Side-chain changes in a minibinder against a PIN domain protein

A proline, set in a short loop between two helices, marked one side of the binding site on a PIN domain-containing protein from unclassified Theionarchaea. On the other side lay a helix bearing valine, leucine and isoleucine among charged residues. All structures and effects on binding described here were a model's predictions, and none was measured.

Target sequence: MASSSSPVLIDTNFVLSCYRFKIPLDEIHQVVEEKHHIMVPENVLAELRNLHLTGSDREGQTVMLLILEKYPTMPLKGPVDRSLLDYAADHPCIICTNDRILRGALKKMGTRVIMVRAQSHLVLD

Starting binder, 67 residues: MRRLSDYEGLSPRERIAAVLADFREIAREYRRRQAGRVSRRSLRRFVRIIAALARRQARGIARVARQ

Predicted starting complex, target first:
Amino acid sequence: MASSSSPVLIDTNFVLSCYRFKIPLDEIHQVVEEKHHIMVPENVLAELRNLHLTGSDREGQTVMLLILEKYPTMPLKGPVDRSLLDYAADHPCIICTNDRILRGALKKMGTRVIMVRAQSHLVLD
Amino acid sequence: MRRLSDYEGLSPRERIAAVLADFREIAREYRRRQAGRVSRRSLRRFVRIIAALARRQARGIARVARQ
Repeated sequence: MASSSSPVLIDTNFVLSCYRFKIPLDEIHQVVEEKHHIMVPENVLAELRNLHLTGSDREGQTVMLLILEKYPTMPLKGPVDRSLLDYAADHPCIICTNDRILRGALKKMGTRVIMVRAQSHLVLD
Repeated sequence: MRRLSDYEGLSPRERIAAVLADFREIAREYRRRQAGRVSRRSLRRFVRIIAALARRQARGIARVARQ
């Protein structure tokens, strides 16, 4: 309950965007000023493994999964968007996503969001 | 895995070395898992992508250290 470090949760489309634009996930540390730790929801990993990717994203899927193995996981289940919204409703956190609908819903709740901007870098809103 | 101690106990130079070592391990594991499953050209391409990510992260650490 008395956690001093904010979890930063990553969604599937954010991972794909970072890979596509060659942005290391650790750049999250450059835009979050408070104590935090990056976590990967288990349902996001499952979704990434099962996506039918095309082109360079298909070829990079293995690289993305290997990179994600370096971060601790969080046992979220069910559809990714709903699980992130439910978690954020009950827990202070930061969510990484490029999905405009999900980002809008999180911001209405007061949850800060990291996204890829200009196909080049990360911003925290 | 990025540990909290990476910021408290390591100089910027040491952080860069740790990042490069982590990405070398990722590249090594990628080669191991994909050998015989993809062409050698594809293997070299993805290893280069991993290296590019490492270099960008190292430059970012150096840039922040100069501020």

The binder's first helix lay against target Thr62, Val63, Leu66 and Ile67, while its second ran from target Glu59 to the loop around Pro24. Each candidate was made from, and compared with, the best design so far, called the incumbent.

The first candidate carried Glu29Pro, and the predicted call was reduced binding. Binder Glu29, in the first helix, had packed against target Leu66, but the variant could not be placed with confidence. Proline lacks a backbone amide hydrogen and probably disturbed the helix.

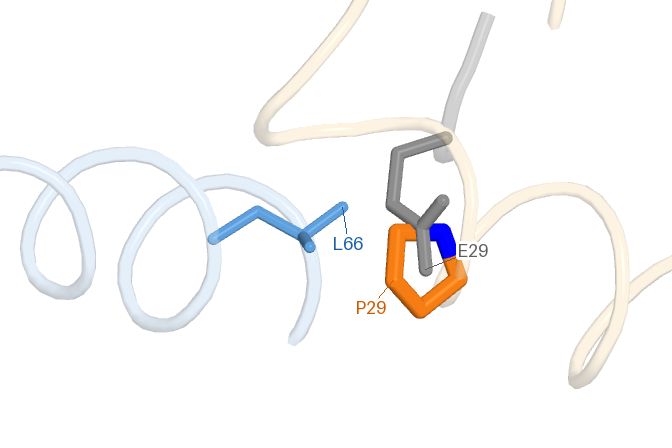
Glu29Pro, laid onto the earlier pose beside target Leu66, with the old side chain gray, the new one orange and target residues blue. Dashes in these pictures mark polar contacts in a single prediction; the description keeps to bonds found in a majority of the models.

With Gln57Tyr, the binder was predicted to grip the target worse. Gln57, in the second helix, had rested on target Pro24 and Asp26 and hydrogen-bonded to the latter. No reliable pose emerged with tyrosine, whose rigid ring may have been unable to reproduce the flexible amide's fit.

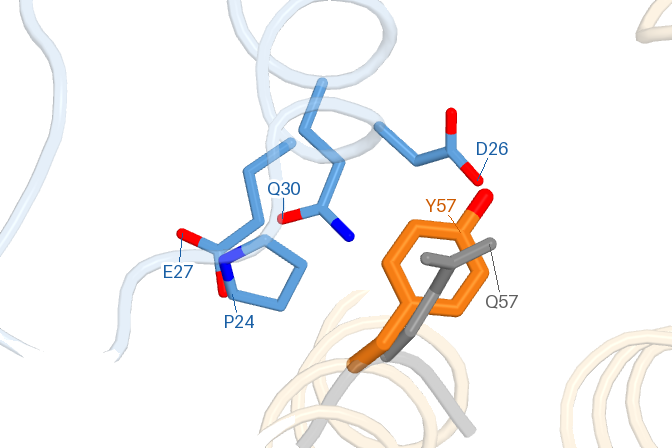
Gln57Tyr with target Pro24, Asp26, Glu27 and Gln30.

Following Met1Leu, Glu29Phe and Arg33Ile, predicted affinity decreased. Binder Met1 had only grazed target Lys70, whereas Glu29 and Arg33 had both lain against target Leu66, with Arg33 also forming a salt bridge to Glu69. The variant's placement was uncertain. Removing that charge pair was a plausible cost, although the three changes could not be separated.

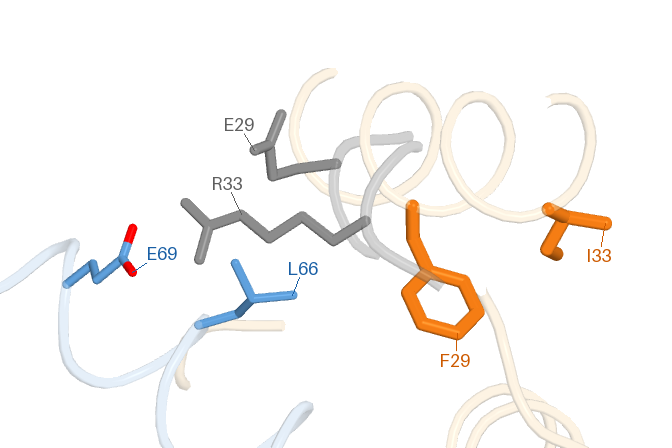
Arg33Ile and Glu29Phe, laid onto the earlier pose near target Leu66 and Glu69.

The computed binding outcome for Tyr30Asn was a loss. The tyrosine, on the first helix, had covered target Thr62, Val63 and Leu66, and without it the model found no convincing arrangement. A small polar amide was probably a poor cover for this largely nonpolar patch.

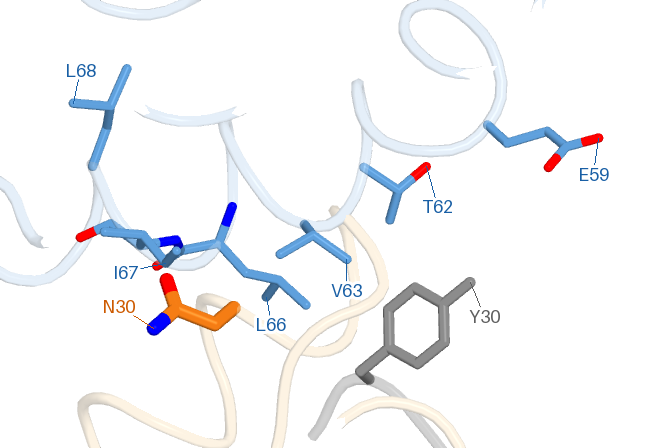
Tyr30Asn, laid onto the earlier pose near target Glu59, Thr62, Val63, Leu66, Ile67 and Leu68.

For Arg2His, Ile26Met and Arg33Gln together, the prediction was weaker binding. Binder Arg2 had brushed target Lys70, Ile26 had packed against Ile67 and Lys70, and Arg33 had paired with Glu69. No dependable pose resulted. Either the missing charge or the exchange of branched isoleucine for flexible methionine could have contributed.

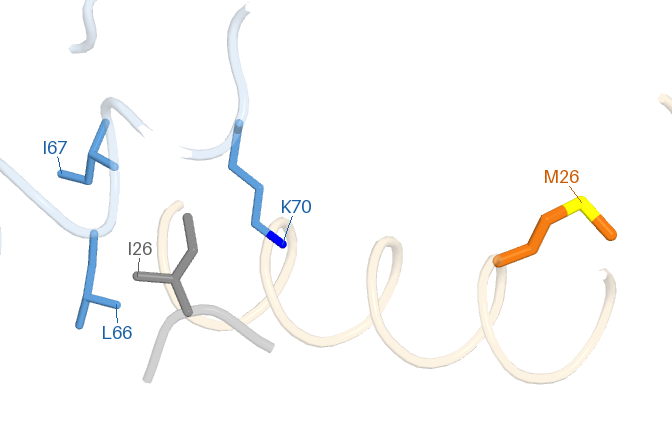
Ile26Met, laid onto the earlier pose beside target Leu66, Ile67 and Lys70.

With Arg2Leu, Ala18Leu and Arg33Leu, the modelled grip was poorer. Binder Arg2 had been marginal to the interface and Ala18 had made no lasting contact, leaving Arg33 as the only substantial contact changed. The pose was again unresolved. Every candidate that replaced Arg33 had fared worse, suggesting that its salt bridge helped, but none changed it alone.

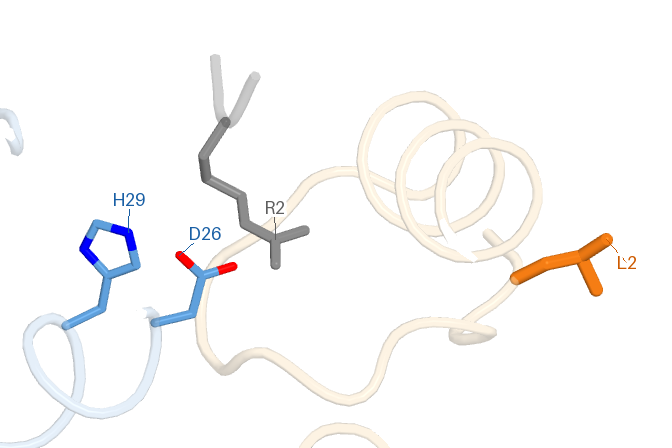
Arg2Leu, laid onto the earlier pose near target Asp26 and His29.

Predicted affinity increased following Leu4Gln. In the binder's N-terminal loop, leucine had found no stable partner, whereas glutamine lay against target His37 and Ile38 and hydrogen-bonded to the Ile38 backbone. Its amide apparently gave the loop a polar foothold that a hydrocarbon could not. This candidate became the incumbent.

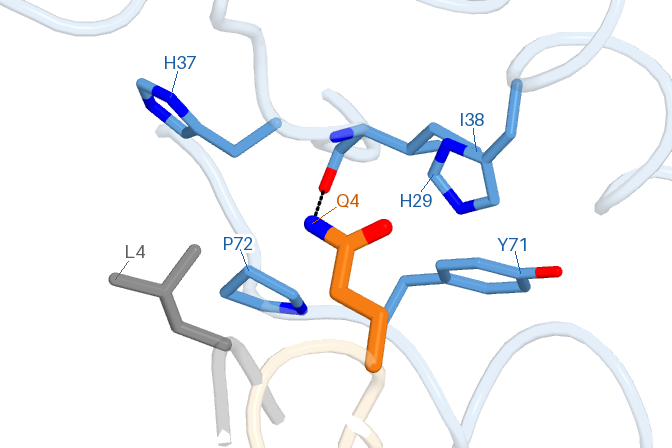
Leu4Gln, with the old binder laid onto the new pose, near target His29, His37, Ile38, Tyr71 and Pro72.

For Tyr30Trp, the computed outcome was a wash. Tryptophan kept the contacts with target Thr62 and Leu66 but gave up Val63, which binder Ile49 picked up while leaving target Lys22. Binder Arg45 gained packing on target Ser56 and Glu59, and Leu53 lost target Ile23. Together with the asparagine result, this suggested that position 30 suited an aromatic ring but gained nothing from a larger one. Tyrosine was retained.

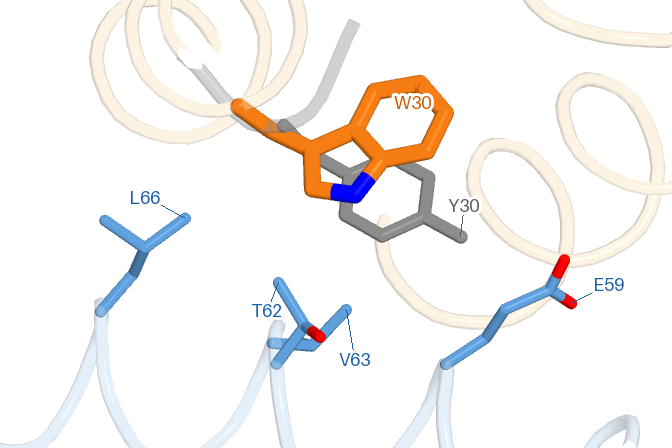
Tyr30Trp with target Glu59, Thr62, Val63 and Leu66.

Arg3Gln was predicted to enhance binding. The arginine had only skimmed target Lys70, Tyr71 and Pro72. The new glutamine packed on target His37 and Ile38 and bonded to the Ile38 backbone, as Gln4 had done. Binder Gln4 now met target His29 and His36, and Arg2 formed a backbone hydrogen bond to His29. The loop seemed to have settled more fully against the target, and the change was kept.

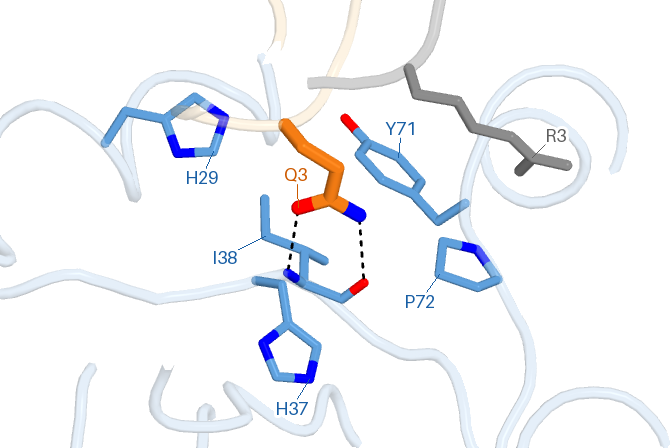
Arg3Gln, with the old binder laid onto the new pose, near target His29, His37, Ile38, Tyr71 and Pro72.

With Arg2Gln, Phe46Arg and Arg56Val, the binder was expected to hold the target far less well. Arg2 had bonded to target His29, and Phe46 had packed on Glu59, Gly60 and Val63. Binder Arg56 had lain across target Ile23 and Pro24, with a salt bridge to Glu27 and a hydrogen bond to the Ser120 backbone. No trustworthy pose remained. Valine could supply neither polar interaction, a likely cost, though a charge introduced beside Val63 may also have hurt.

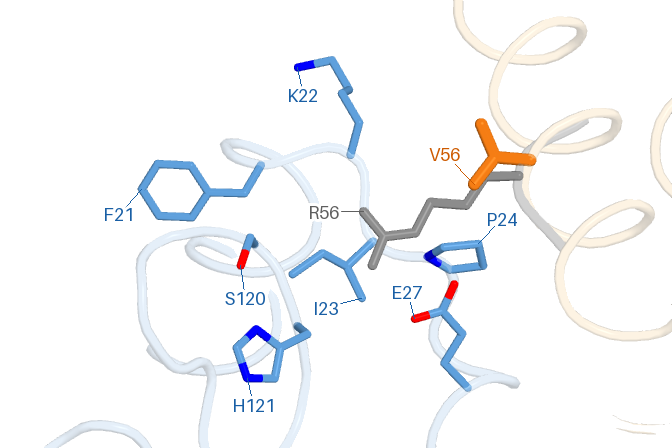
Arg56Val, laid onto the earlier pose among target Phe21, Lys22, Ile23, Pro24, Glu27, Ser120 and His121.

Following Phe23Tyr, predicted affinity fell sharply. Binder Phe23, in the first helix, had made no persistent contact with the target, yet adding a hydroxyl left the model unsure where the binder sat. The contacts did not explain this result.

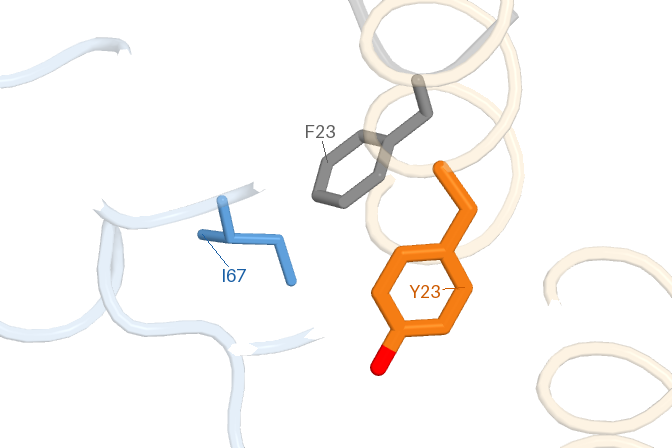
Phe23Tyr near target Ile67.

The modelled outcome for Gln34Ser with Leu53Gln was a loss. Binder Gln34 had packed against and hydrogen-bonded to target Thr62, which the shorter serine no longer steadily reached. At position 53, glutamine kept leucine's contacts with target Lys22 and Pro24 but lost Ile23. Shorter reach at one site and greater polarity at the other could each have mattered.

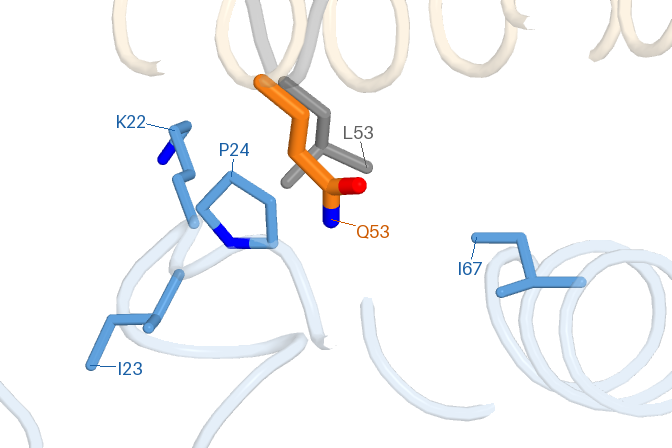
Leu53Gln with target Lys22, Ile23, Pro24 and Ile67.

For Gln3Leu with Glu29Gln, the predicted call was greatly reduced binding. Leucine lay on target Pro72, abandoning His37, Ile38 and the backbone hydrogen bond, while binder Gln29 packed on target Leu66 as glutamate had. The contacts pointed toward the loop change, although it was not tested alone.

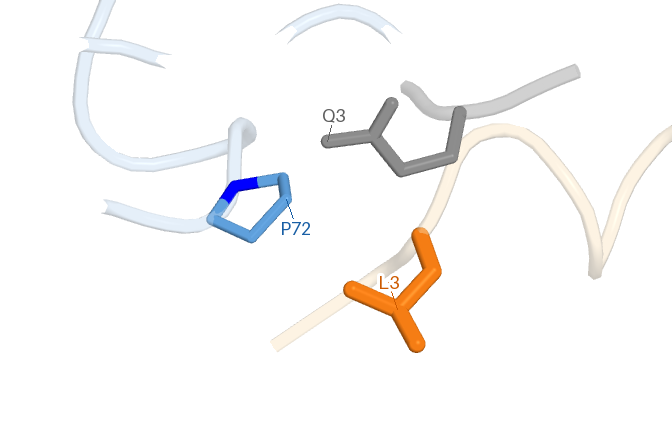
Gln3Leu, with the old binder laid onto the new pose, beside target Pro72.

With Tyr7Arg and Ile49Thr, the predicted grip improved. Tyr7, in the binder's loop, had hydrogen-bonded to target Asp26 and touched His29, whereas arginine made no regular contact. Thr49, in the second helix, kept target Lys22 and added Tyr19, perhaps because a smaller, partly polar group suited that edge. Binder Asp22 gained a salt bridge to target Lys70, Tyr30 reached Glu59, and Leu53 reached Tyr19. Meanwhile, Arg2 lost its bond to target His29, and Gln3 lost His37 and its bond to Ile38, so those loop contacts were apparently dispensable here. Both changes were carried forward, their separate effects unknown.

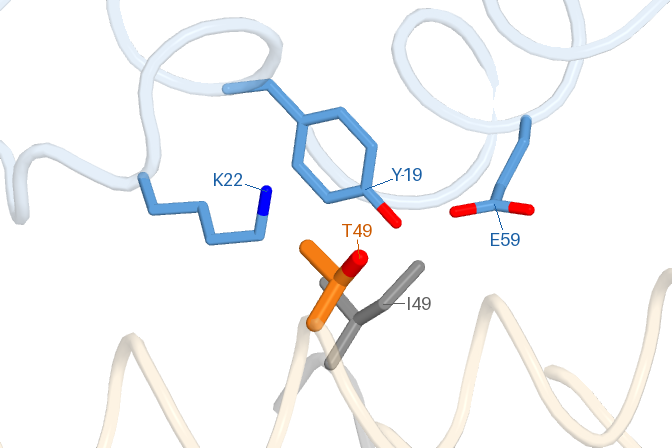
Ile49Thr with target Tyr19, Lys22 and Glu59.

Computed affinity rose following Ser5Glu, Glu29Arg and Phe46Ala. Binder position 5 stayed clear of the target. Arg29 kept the packing on target Leu66 and added a salt bridge to Glu69, plausibly replacing repulsion with attraction. Ala46 still touched target Glu59 but released Val63, which binder Ile50 now contacted. Binder Phe23 gained target Ile67 and Gln34 regained Thr62, while Tyr30 left Glu59 and Leu53 left Tyr19. The smaller residue at 46 may have let the helices reseat, but no change was isolated. All three entered the incumbent.

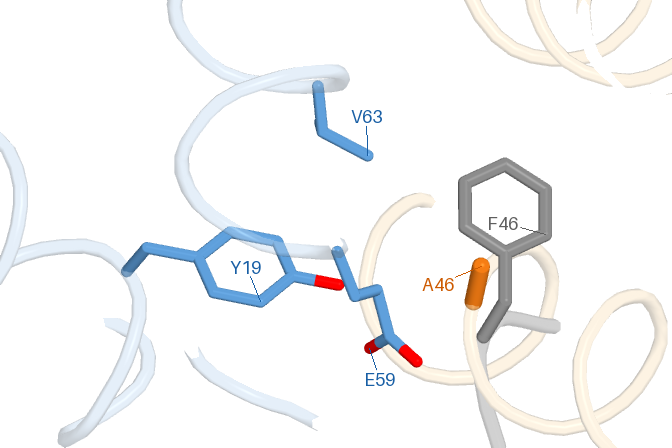
Phe46Ala with target Tyr19, Glu59 and Val63.

Phe23Tyr, made on this incumbent, came out as a wash for predicted binding. Phenylalanine had packed on target Ile67, whereas tyrosine only grazed Ile67 and Pro24, and binder Met1 gained a contact with target Pro72. The change that had been so costly earlier was now tolerated, suggesting that its effect depended on the surrounding design. Phenylalanine stayed.

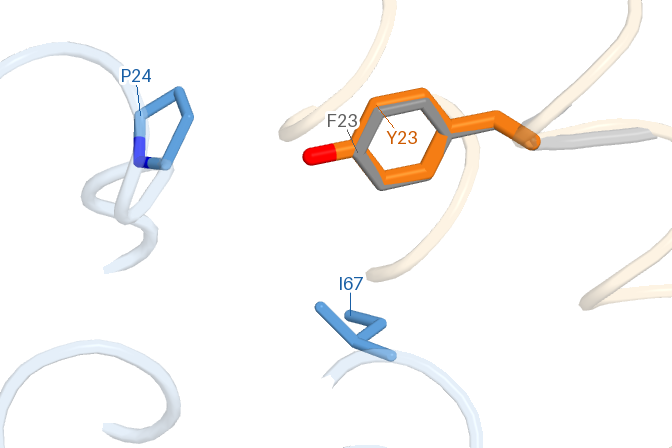
Phe23Tyr with target Pro24 and Ile67.

The best design overall carried Arg3Gln, Leu4Gln, Ser5Glu, Tyr7Arg, Glu29Arg, Phe46Ala and Ile49Thr. Its interface was modelled with confidence, and it was predicted to bind far better than the starting binder.

Final sequence: MRQQEDREGLSPRERIAAVLADFREIARRYRRRQAGRVSRRSLRRAVRTIAALARRQARGIARVARQ

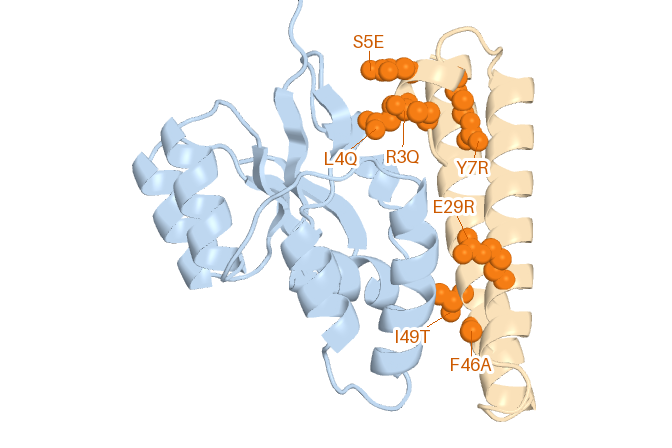
The final complex, with the target pale blue, the binder pale orange and side chains that differ from the start as orange spheres.

Overall, the predictions favored nonpolar cover for the target helix from Thr62 to Ile67, supplied by binder Phe23, Ile26, an aromatic ring at 30 and Ile50, with Gln34 reaching Thr62. Arginines at binder positions 29 and 45 matched the flanking target Glu69 and Glu59. Around target Pro24, the favored arrangement was nonpolar Leu53, a long positive Arg56 reaching Glu27 and the Lys22 and Ser120 backbones, and Gln57 bonding to Asp26. Small residues at binder positions 46 and 49 were accommodated, though only tested alongside other changes. Glutamines at 3 and 4 each helped when introduced, but the final loop met target Lys70 and Tyr71 through Met1 and Arg2 instead.

The predictions argued against proline at binder position 29, a small polar residue at 30 and tyrosine at 57, while tyrosine at 23 was at best neutral. Less certainly, since the evidence came from combined changes, they discouraged leucine at 3, arginine at 46 and the replacement of Arg33, Gln34, Leu53 or Arg56.